The target is a bacterial DUF4258 domain-containing protein.

Target sequence: MFVNFRIVYNFNVELEIEFKVKSKLGKLISTTRGYWKIITEIKHPTIKGKQKLVMQALVDSGIIKRSSKDRDVYLYYHKLADKFLCVVTKHENGTGFLITAYFTSRIKEGDIVWTK

Starting nanobody, numbered sequentially along the chain: QVQLQESGGGLVQAGGSLRLSCAASGSTSRISSMDWDRQAPGKQRELVATISRSGRTQYADSVKGRFTISRDNAKNTVYLQMNSLKPEDTAVYYCNAAVPITLPRLRDYWGQGTQVTVSS

A model of the two together, with the target as the first chain:
């Protein structure tokens, strides 16, 4: 199902890599420009303009948890003044991809895999 | 499916140059980026250089000014020109292609790697 019909049909722009960064867990995490637009325009508009902060959370989060529902899914929590930025990824064989990112006051249940 | 074949590795003296090639075949029209990574024995794999679909490049600090990534779209081939080689550049160099499949998912395809050895 297409969330935004025009965004999906511009293949050269939509397929372009938006960012690729090595996470604190040593995984090379990436996302496309097309998917980044879906996050920032539809799923979590509060993340618009925060790409550098999302990348920083992947590199230097204080708490990283492994999802109890999907053992390949990781939640990177980056502490801010009064909230967290949570960046959610799925890891595969040394790499992975961005699932979503959002601000939250809560840390979900799950196994801690990294803490400062 | 994408298949990647690296070539161009070998033994070279410090200060020398090598050019690595990575030929991509299969379903290459949807590749979002291609990378060169390297791994020395006992170390984690390190991103060396990347080139995006639009031609944007990024380099590890340790290779800036010495290595150049480039692409020949007609041949579906990515190159890594390595100049002023140092013993610290000794590693297996891997080619990677990142391909979007079903959003948000990307799949990475890897070559088997090519050995670069830089002697003093």
């Amino acid at each position: 199902m297409f969330v935004n019909f025009r965004i999906v049909y511009n293949f050269n722009v939509e397929l372009e890599i938006e960012f690729k960064v090595k996470s604190k867990l040593g995984k090379l995490i990436s996302t496309t420009r097309g998917y980044w637009k879906i996050i920032t325009e539809i799923k979590h508009p509060t993340i618009k303009g925060k790409q550098k902060l999302v990348m920083q959370a992947l590199v230097d989060s204080g708490i990283i948890k492994r999802s109890s529902k999907d053992r390949d899914v990781y939640l990177y929590y980056h502490k801010l003044a009064d909230k967290f930025l949570c960046v959610v990824t799925k890891h595969e064989n040394g790499t992975g991809f961005l699932i979503t990112a959002y601000f939250t006051s809560r840390i979900k249940e799950g196994d801690i895999v990294w803490t400062k | 499916q994408v298949q990647l074949q690296e070539s161009g590795g070998g033994l070279v003296q410090a200060g020398g140059s090598l050019r690595l090639s990575c030929a991509a075949s299969g379903s290459t029209s949807r590749i979002s980026s291609m990378d060169w990574d390297r791994q020395a024995p006992g170390k984690q794999r390190e991103l060396v250089a990347t080139i995006s679909r639009s031609g944007r490049t990024q380099y590890a600090d340790s290779v800036k000014g010495r290595f150049t990534i480039s692409r020949d779209n007609a041949k579906n081939t990515v190159y890594l020109q390595m100049n002023s080689l140092k013993p610290e550049d000794t590693a297996v160099y891997y080619c990677n292609a990142a391909v979007p499949i079903t959003l948000p998912r990307l799949r990475d395809y890897w070559g088997q790697g090519t050995q670069v050895t830089v002697s003093s």

Every structure and outcome here is a computer prediction, and none comes from an experiment.

What happens if the starting nanobody, our first working design, changes S to A at position 32 and L to P at position 106?

Prediction: The mutant is predicted to weaken binding greatly and is set aside. In CDR1, S32 hydrogen-bonds to the target's L15 backbone and touches its I17; in CDR3, L106 rests against target T32 and F97. Alanine lacks the hydroxyl and proline constrains the loop, so either could matter, but the mutant has no reliable pose to inspect.

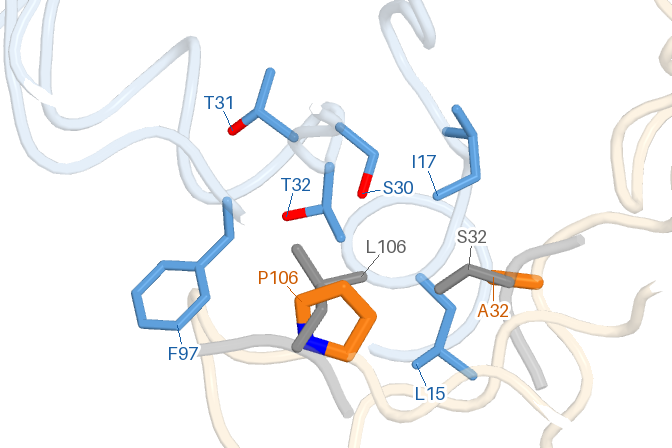
L to P at 106 and S to A at 32 near target L15, I17, T32 and F97, with old side chains gray, new ones orange and target residues blue. The close-ups each come from a single predicted structure, whose polar contacts are dashed; only those that persist from model to model count as bonds in the text.

How does the nanobody fare with S to K at position 52, R to K at 56 and L to N at 106?

Prediction: These edits are predicted to be very harmful, leaving no dependable pose. The working design holds target E16 through a hydrogen bond from S52 and a salt bridge from R56, both in CDR2. Lysines could still complement that acid, while asparagine makes the greasy position 106 polar, but the effects cannot be separated.

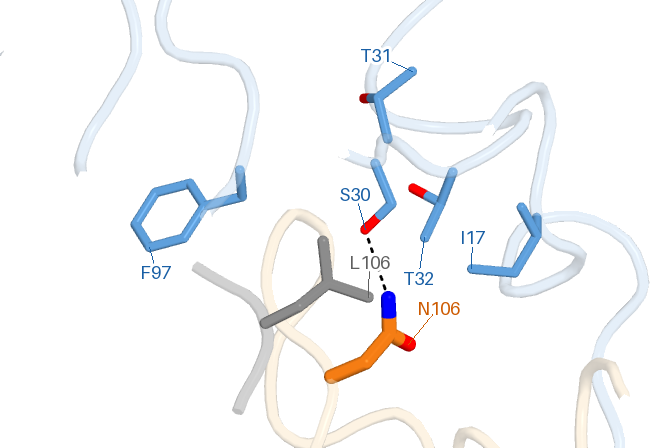
L to N at 106, with target I17, S30, T31, T32 and F97.

What about S to Y at position 32, S to N at 54 and L to I at 106?

Prediction: Binding is predicted to weaken sharply, and the model cannot place the mutant with confidence. The binder's S32 and S54 are small residues that hydrogen-bond to target L15 and E16, respectively. Larger replacements may crowd them, and isoleucine's branch near the backbone may fit differently against target T32.

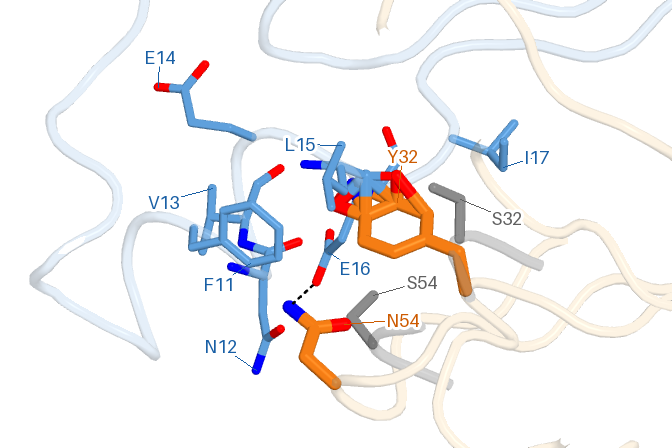
S to Y at 32 and S to N at 54, with target F11 through I17.

What follows from P to Q at position 104 and D to N at 108?

Prediction: The pair is predicted to strengthen binding, and this mutant becomes the working design. Binder Q104 keeps proline's packing on target Y35 and F97 and adds a hydrogen bond to Y35, a plausible source of the gain. N108 sheds a negative charge and still touches target T95, though their hydrogen bond is gone. Elsewhere, binder L103 gains contact with target E14 and L15, while CDR1 loosens its hold on L15 and I17.

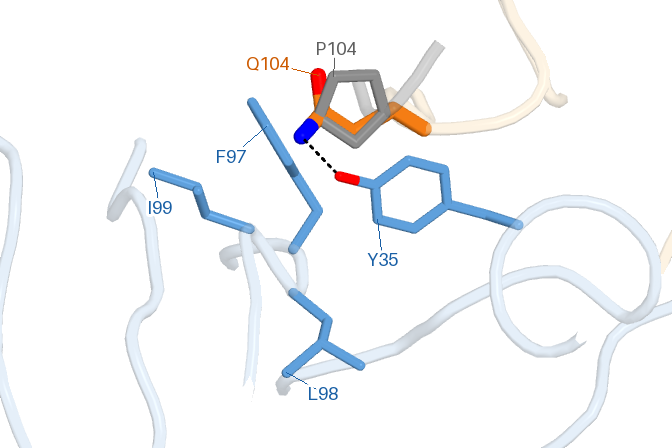
P to Q at 104, with target Y35, F97, L98 and I99.

Does anything change with S to A at position 33 and I to L at 101?

Prediction: The edits are predicted to be harmless but bring no gain, so the working design stays. Binder A33 still packs on target I17 while giving up serine's hydrogen bond to target K20. That bond may be dispensable, or offset by a new one from binder N108 to target T95. Neither residue at 101 touches the target steadily.

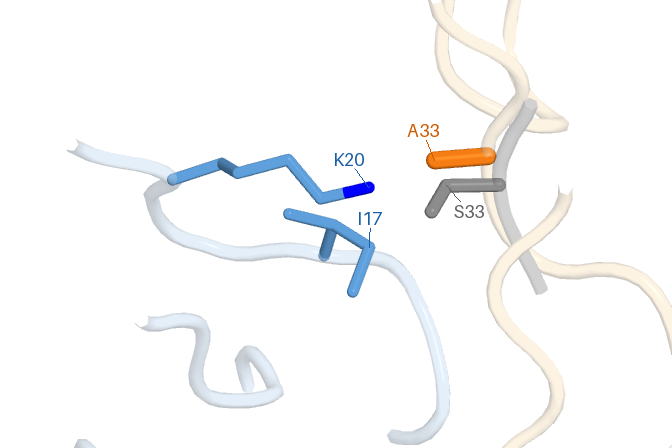
S to A at 33, with target I17 and K20.

What is the effect of S to P at position 32, R to N at 53 and Q to N at 58?

Prediction: The mutant is predicted to weaken binding severely. The binder's positions 32 and 53 make only glancing contacts beforehand, and fewer afterward. The shorter N58 loses glutamine's hydrogen bond to the target's K20 backbone, and binder S52 and R56 release target E16, suggesting that CDR2 as a whole is disturbed.

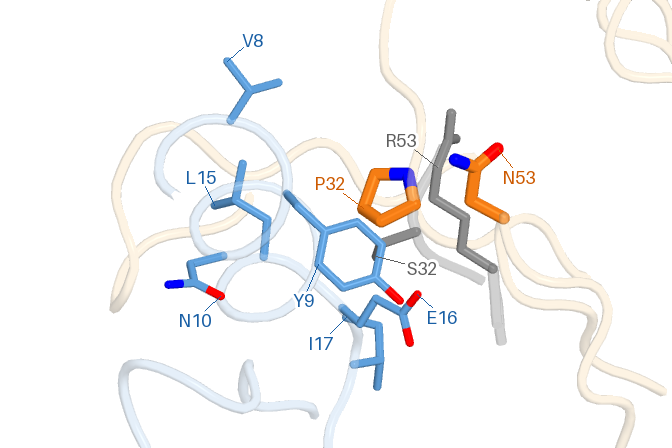
R to N at 53 and S to P at 32, with target N10, L15, E16 and I17.

How do S to N at position 54 and N to S at 96 compare with the working design?

Prediction: They are predicted to be harmful. Binder N54 retains a hydrogen bond to target E16 but loses the one made by the backbone at 54, and the links from binder S52 and R56 to E16 also disappear. Serine may fit this cluster better. Position 96, already marginal, loses its light touch on target K20.

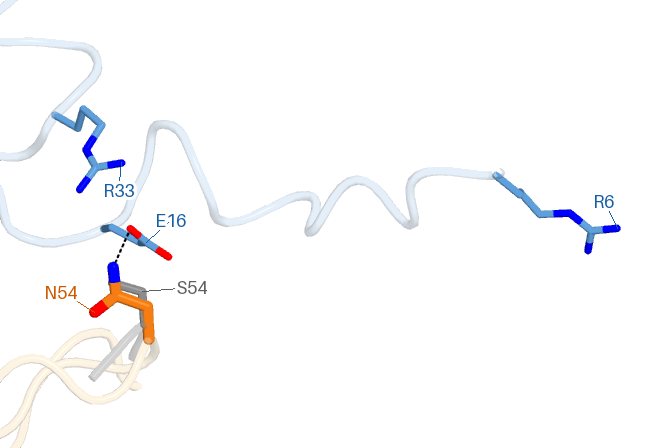
S to N at 54, with target R6, E16 and R33.

Suppose CDR3 takes T to F at position 102, R to L at 105 and L to H at 106: what then?

Prediction: Together these are predicted to weaken binding drastically, and no credible pose emerges. Binder T102 only grazes target L15 and T32, R105 forms a salt bridge with target E92, and L106 packs on T32. Added bulk, lost charge and a polar ring in place of leucine are all possible causes.

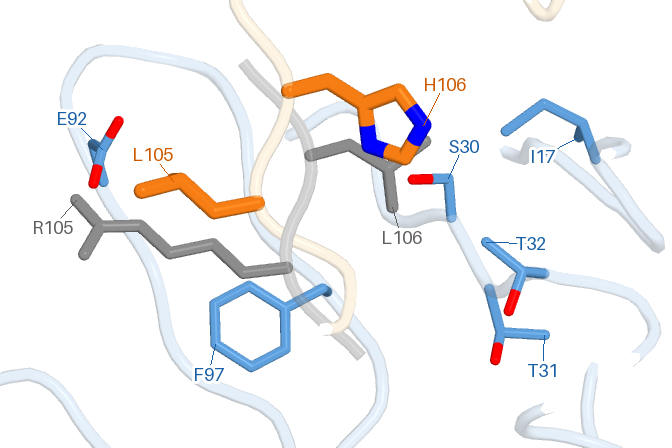
L to H at 106 and R to L at 105, with target T32, E92 and F97.

What comes of R to K at position 56, L to F at 103 and R to L at 105?

Prediction: The combination is predicted to be very harmful. Binder F103 reproduces leucine's contacts with target E14, L15, T32, G34 and Y35. However, K56 loses arginine's bonds to target E16 and I17, and L105 keeps its packing on target F97 but cannot pair with E92. The missing salt bridges are a likely contributor.

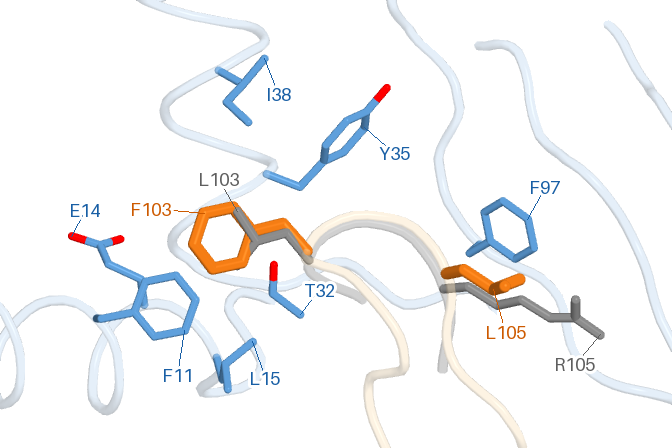
L to F at 103 and R to L at 105, with target E14, L15, T32, Y35 and F97.

What happens with S to K at position 52, P to A at 100 and T to S at 102?

Prediction: This mutant is predicted to be helpful and becomes the working design. Binder K52 trades serine's hydrogen bond to target E16 for packing along E16 and I17, while A100 and S102 only brush the target. Binder R30 and S32 regain contact with target L15, perhaps because the smaller CDR3 residues leave room. Binder R56 loses its salt bridge to E16, so that pairing appears nonessential.

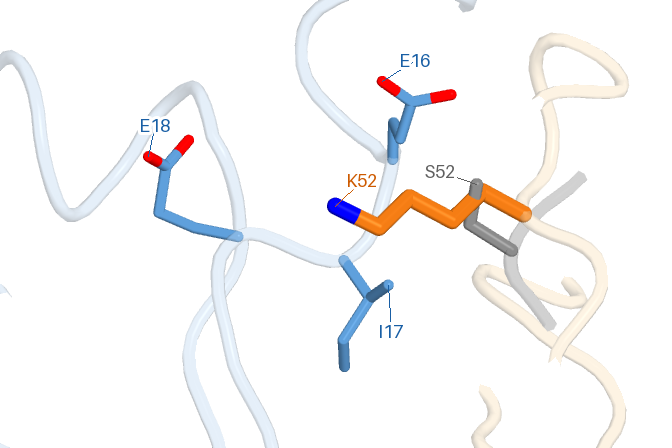
S to K at 52, with target E16, I17 and E18.

How does the interface respond to L to F at both positions 103 and 106?

Prediction: The two rings are predicted to weaken binding greatly. Binder F103 extends its reach to target L15, Y35 and I38, and F106 adds target I17 to leucine's contacts with S30, T31 and T32. Yet the pose shifts, binder S32 loses its backbone pairing with I17, and binder R56 approaches the like-charged target R33. The extra bulk may displace the nanobody.

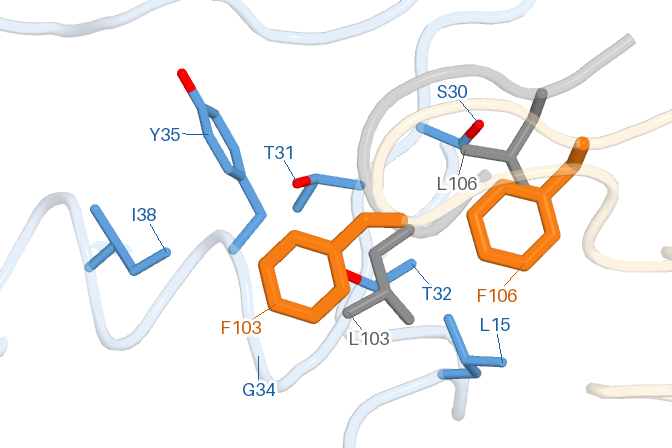
L to F at 103 and 106, with target L15, S30, T31, T32, Y35 and I38.

What results from R to L at position 30, N to S at 96 and S to G at 102?

Prediction: These edits are predicted to be strongly harmful. Binder R30 lies against target F11 and L15, whereas L30 scarcely reaches L15, suggesting that length matters here. S96 loses asparagine's hydrogen bond to target K20, and position 102 stays peripheral. The backbone pairing of binder S32 with target I17 also disappears.

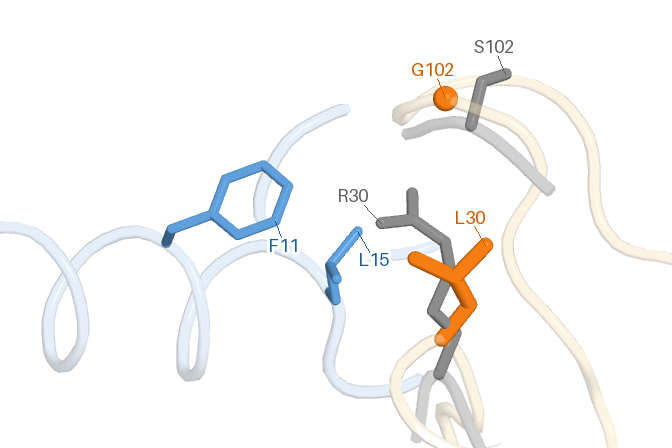
R to L at 30 and S to G at 102, with target F11 and L15.

And if the nanobody changes S to L at both positions 32 and 54?

Prediction: Binding is predicted to weaken markedly. The leucines still touch the target, L32 at L15 and I17 and L54 at E16, but all the hydrogen bonds the serines made to those residues vanish. Hydrophobic contact seems a poor substitute beside exposed backbone and an acid.

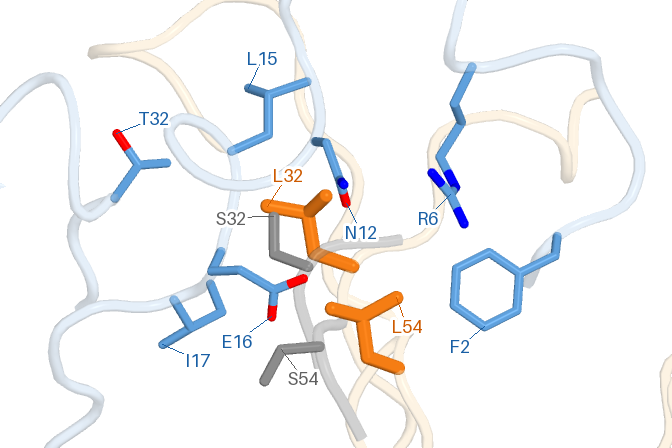
S to L at 32 and 54, with target L15, E16 and I17.

What do K to S at position 52, S to T at 102 and Q to H at 104 do?

Prediction: They are predicted to weaken binding. Binder S52 recovers its hydrogen bond to target E16 but gives up lysine's packing, and T102 makes no steady contact. H104 packs on target Y35 and F97 without glutamine's hydrogen bond. Binder R56 regains its salt bridge to E16, apparently too little to compensate.

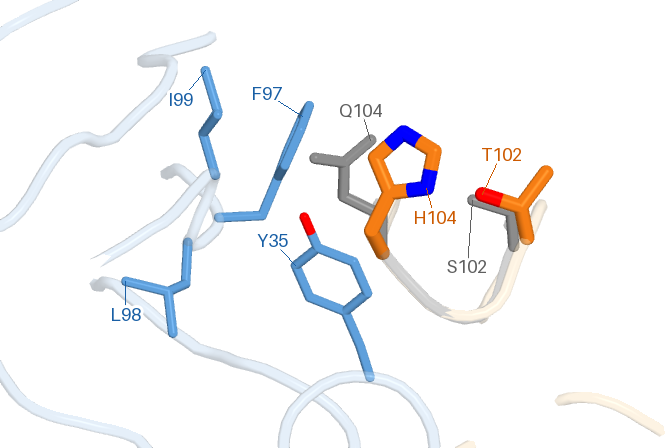
Q to H at 104 and S to T at 102, with target Y35, F97, L98 and I99.

How does a mutant with Q to P at position 104, R to K at 107 and N to H at 108 perform?

Prediction: It is predicted to weaken binding considerably. Binder P104 keeps the aromatic packing but cannot hydrogen-bond to target Y35, and position 107 stays marginal near target E92. H108 bonds to target S30 instead of K20, and binder N96 also releases K20, so that lysine's lost partners may add to the cost.

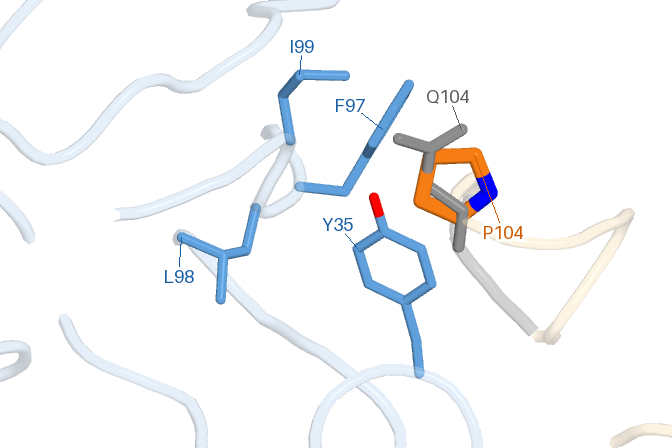
Q to P at 104, with target Y35, F97, L98 and I99.

What follows from S to N at position 32, N to S at 96 and L to V at 106?

Prediction: The set is predicted to be very harmful. Binder N32 keeps the hydrogen bond to target L15 but loses the backbone pairing with I17, and the shorter V106 touches I17 but no longer target T32. S96 still bonds to target K20, which points suspicion toward the other two edits. Binder R45 also nears the like-charged target K22.

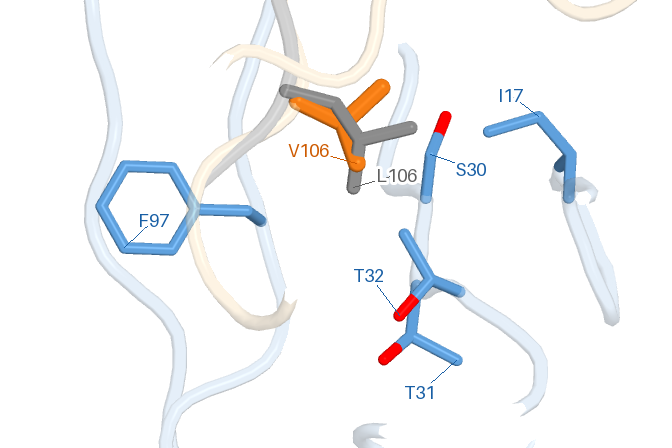
L to V at 106, with target I17, S30, T31, T32 and F97.

What about S to N at position 33, L to Y at 106 and N to D at 108?

Prediction: These are predicted to weaken binding greatly, with no trustworthy pose. Binder S33 packs on target I17 and L106 on target S30 through T32, where larger residues may not fit. D108 could in principle pair with target K20, asparagine's partner, but its contribution cannot be judged.

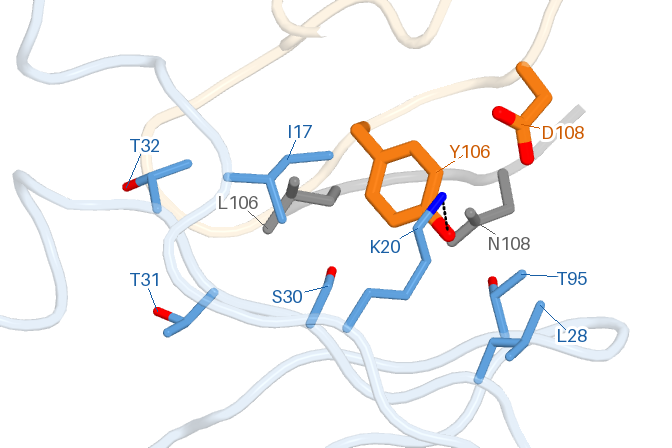
L to Y at 106 and N to D at 108, with target K20, S30, T31, T32 and T95.

What is the outcome of Q to L at position 104 and L to I at 106?

Prediction: The pair is predicted to be harmful. Binder L104 adds packing on target I99 but forfeits the hydrogen bond to Y35, while I106 touches the same target residues as leucine. The lost bond may be responsible, although binder S32 also loses its backbone pairing with target I17.

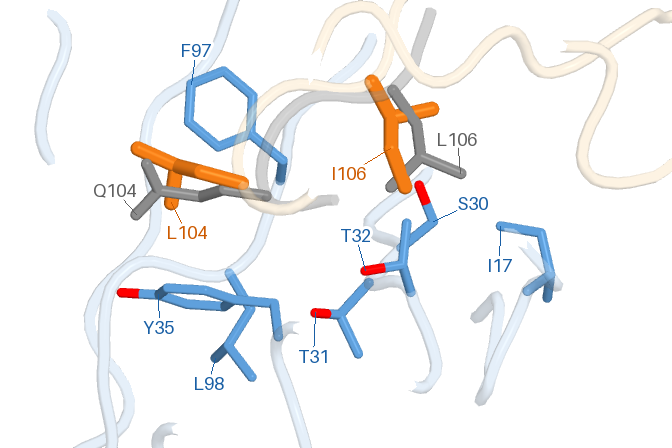
L to I at 106 and Q to L at 104, with target S30, T31, T32, Y35 and F97.

How does the nanobody fare with A to S at position 98, I to L at 101 and R to K at 107?

Prediction: The edits are predicted to strengthen binding, and all are carried forward. Binder A98 only skims target I17 and K20, whereas S98 hydrogen-bonds to K20 with little added bulk. L101 and K107 make no steady contact, so serine is the likeliest contributor, though it is never tested alone. Binder N108 also exchanges packing on target T95 for a hydrogen bond.

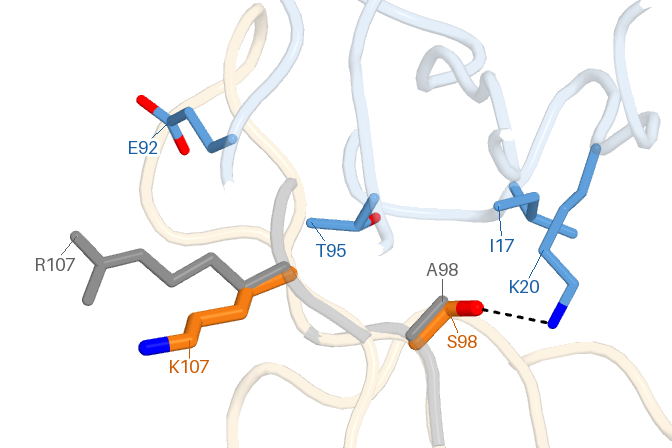
A to S at 98 and R to K at 107, with target I17, K20, E92 and T95.

This mutant is the best design overall, predicted to bind far more strongly than the start. It carries K52, S98, A100, L101, S102, Q104, K107 and N108.

Final sequence: QVQLQESGGGLVQAGGSLRLSCAASGSTSRISSMDWDRQAPGKQRELVATIKRSGRTQYADSVKGRFTISRDNAKNTVYLQMNSLKPEDTAVYYCNASVALSLQRLKNYWGQGTQVTVSS

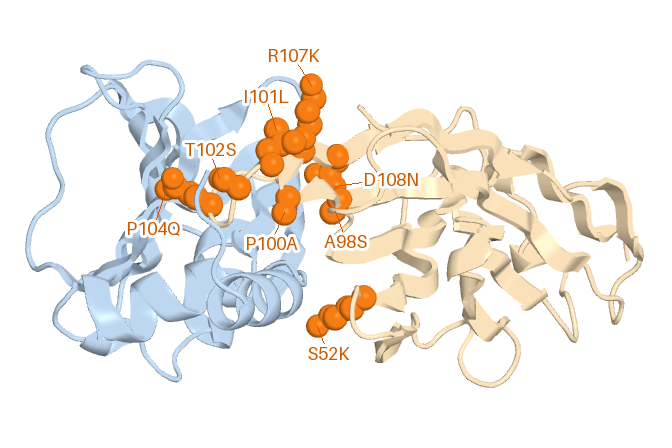
The final complex, with the target pale blue, the binder pale orange and side chains that differ from the start as orange spheres.

The predictions favor a binder that meets target L15, E16 and I17 with serines at positions 32 and 54, flanked by the long side chains of R30, K52 and R53. Target K20 is best served by an acid and compact polar partners: binder D35, N96, S98 and N108. In CDR3, the favored residues are leucine at 103 and 106 on either side of target T32, glutamine at 104 to pack on and hydrogen-bond to target Y35, and arginine at 105 to pair with target E92 while lying against F97.

Because the edits always come in groups, these preferences are inferences. Still, every mutant that replaces binder S32, S54, L103, Q104, R105 or L106 is predicted to bind more weakly. The predictions argue against aromatic bulk at 103 and 106, and against trading hydrogen bonds or the E92 salt bridge for hydrophobic contact.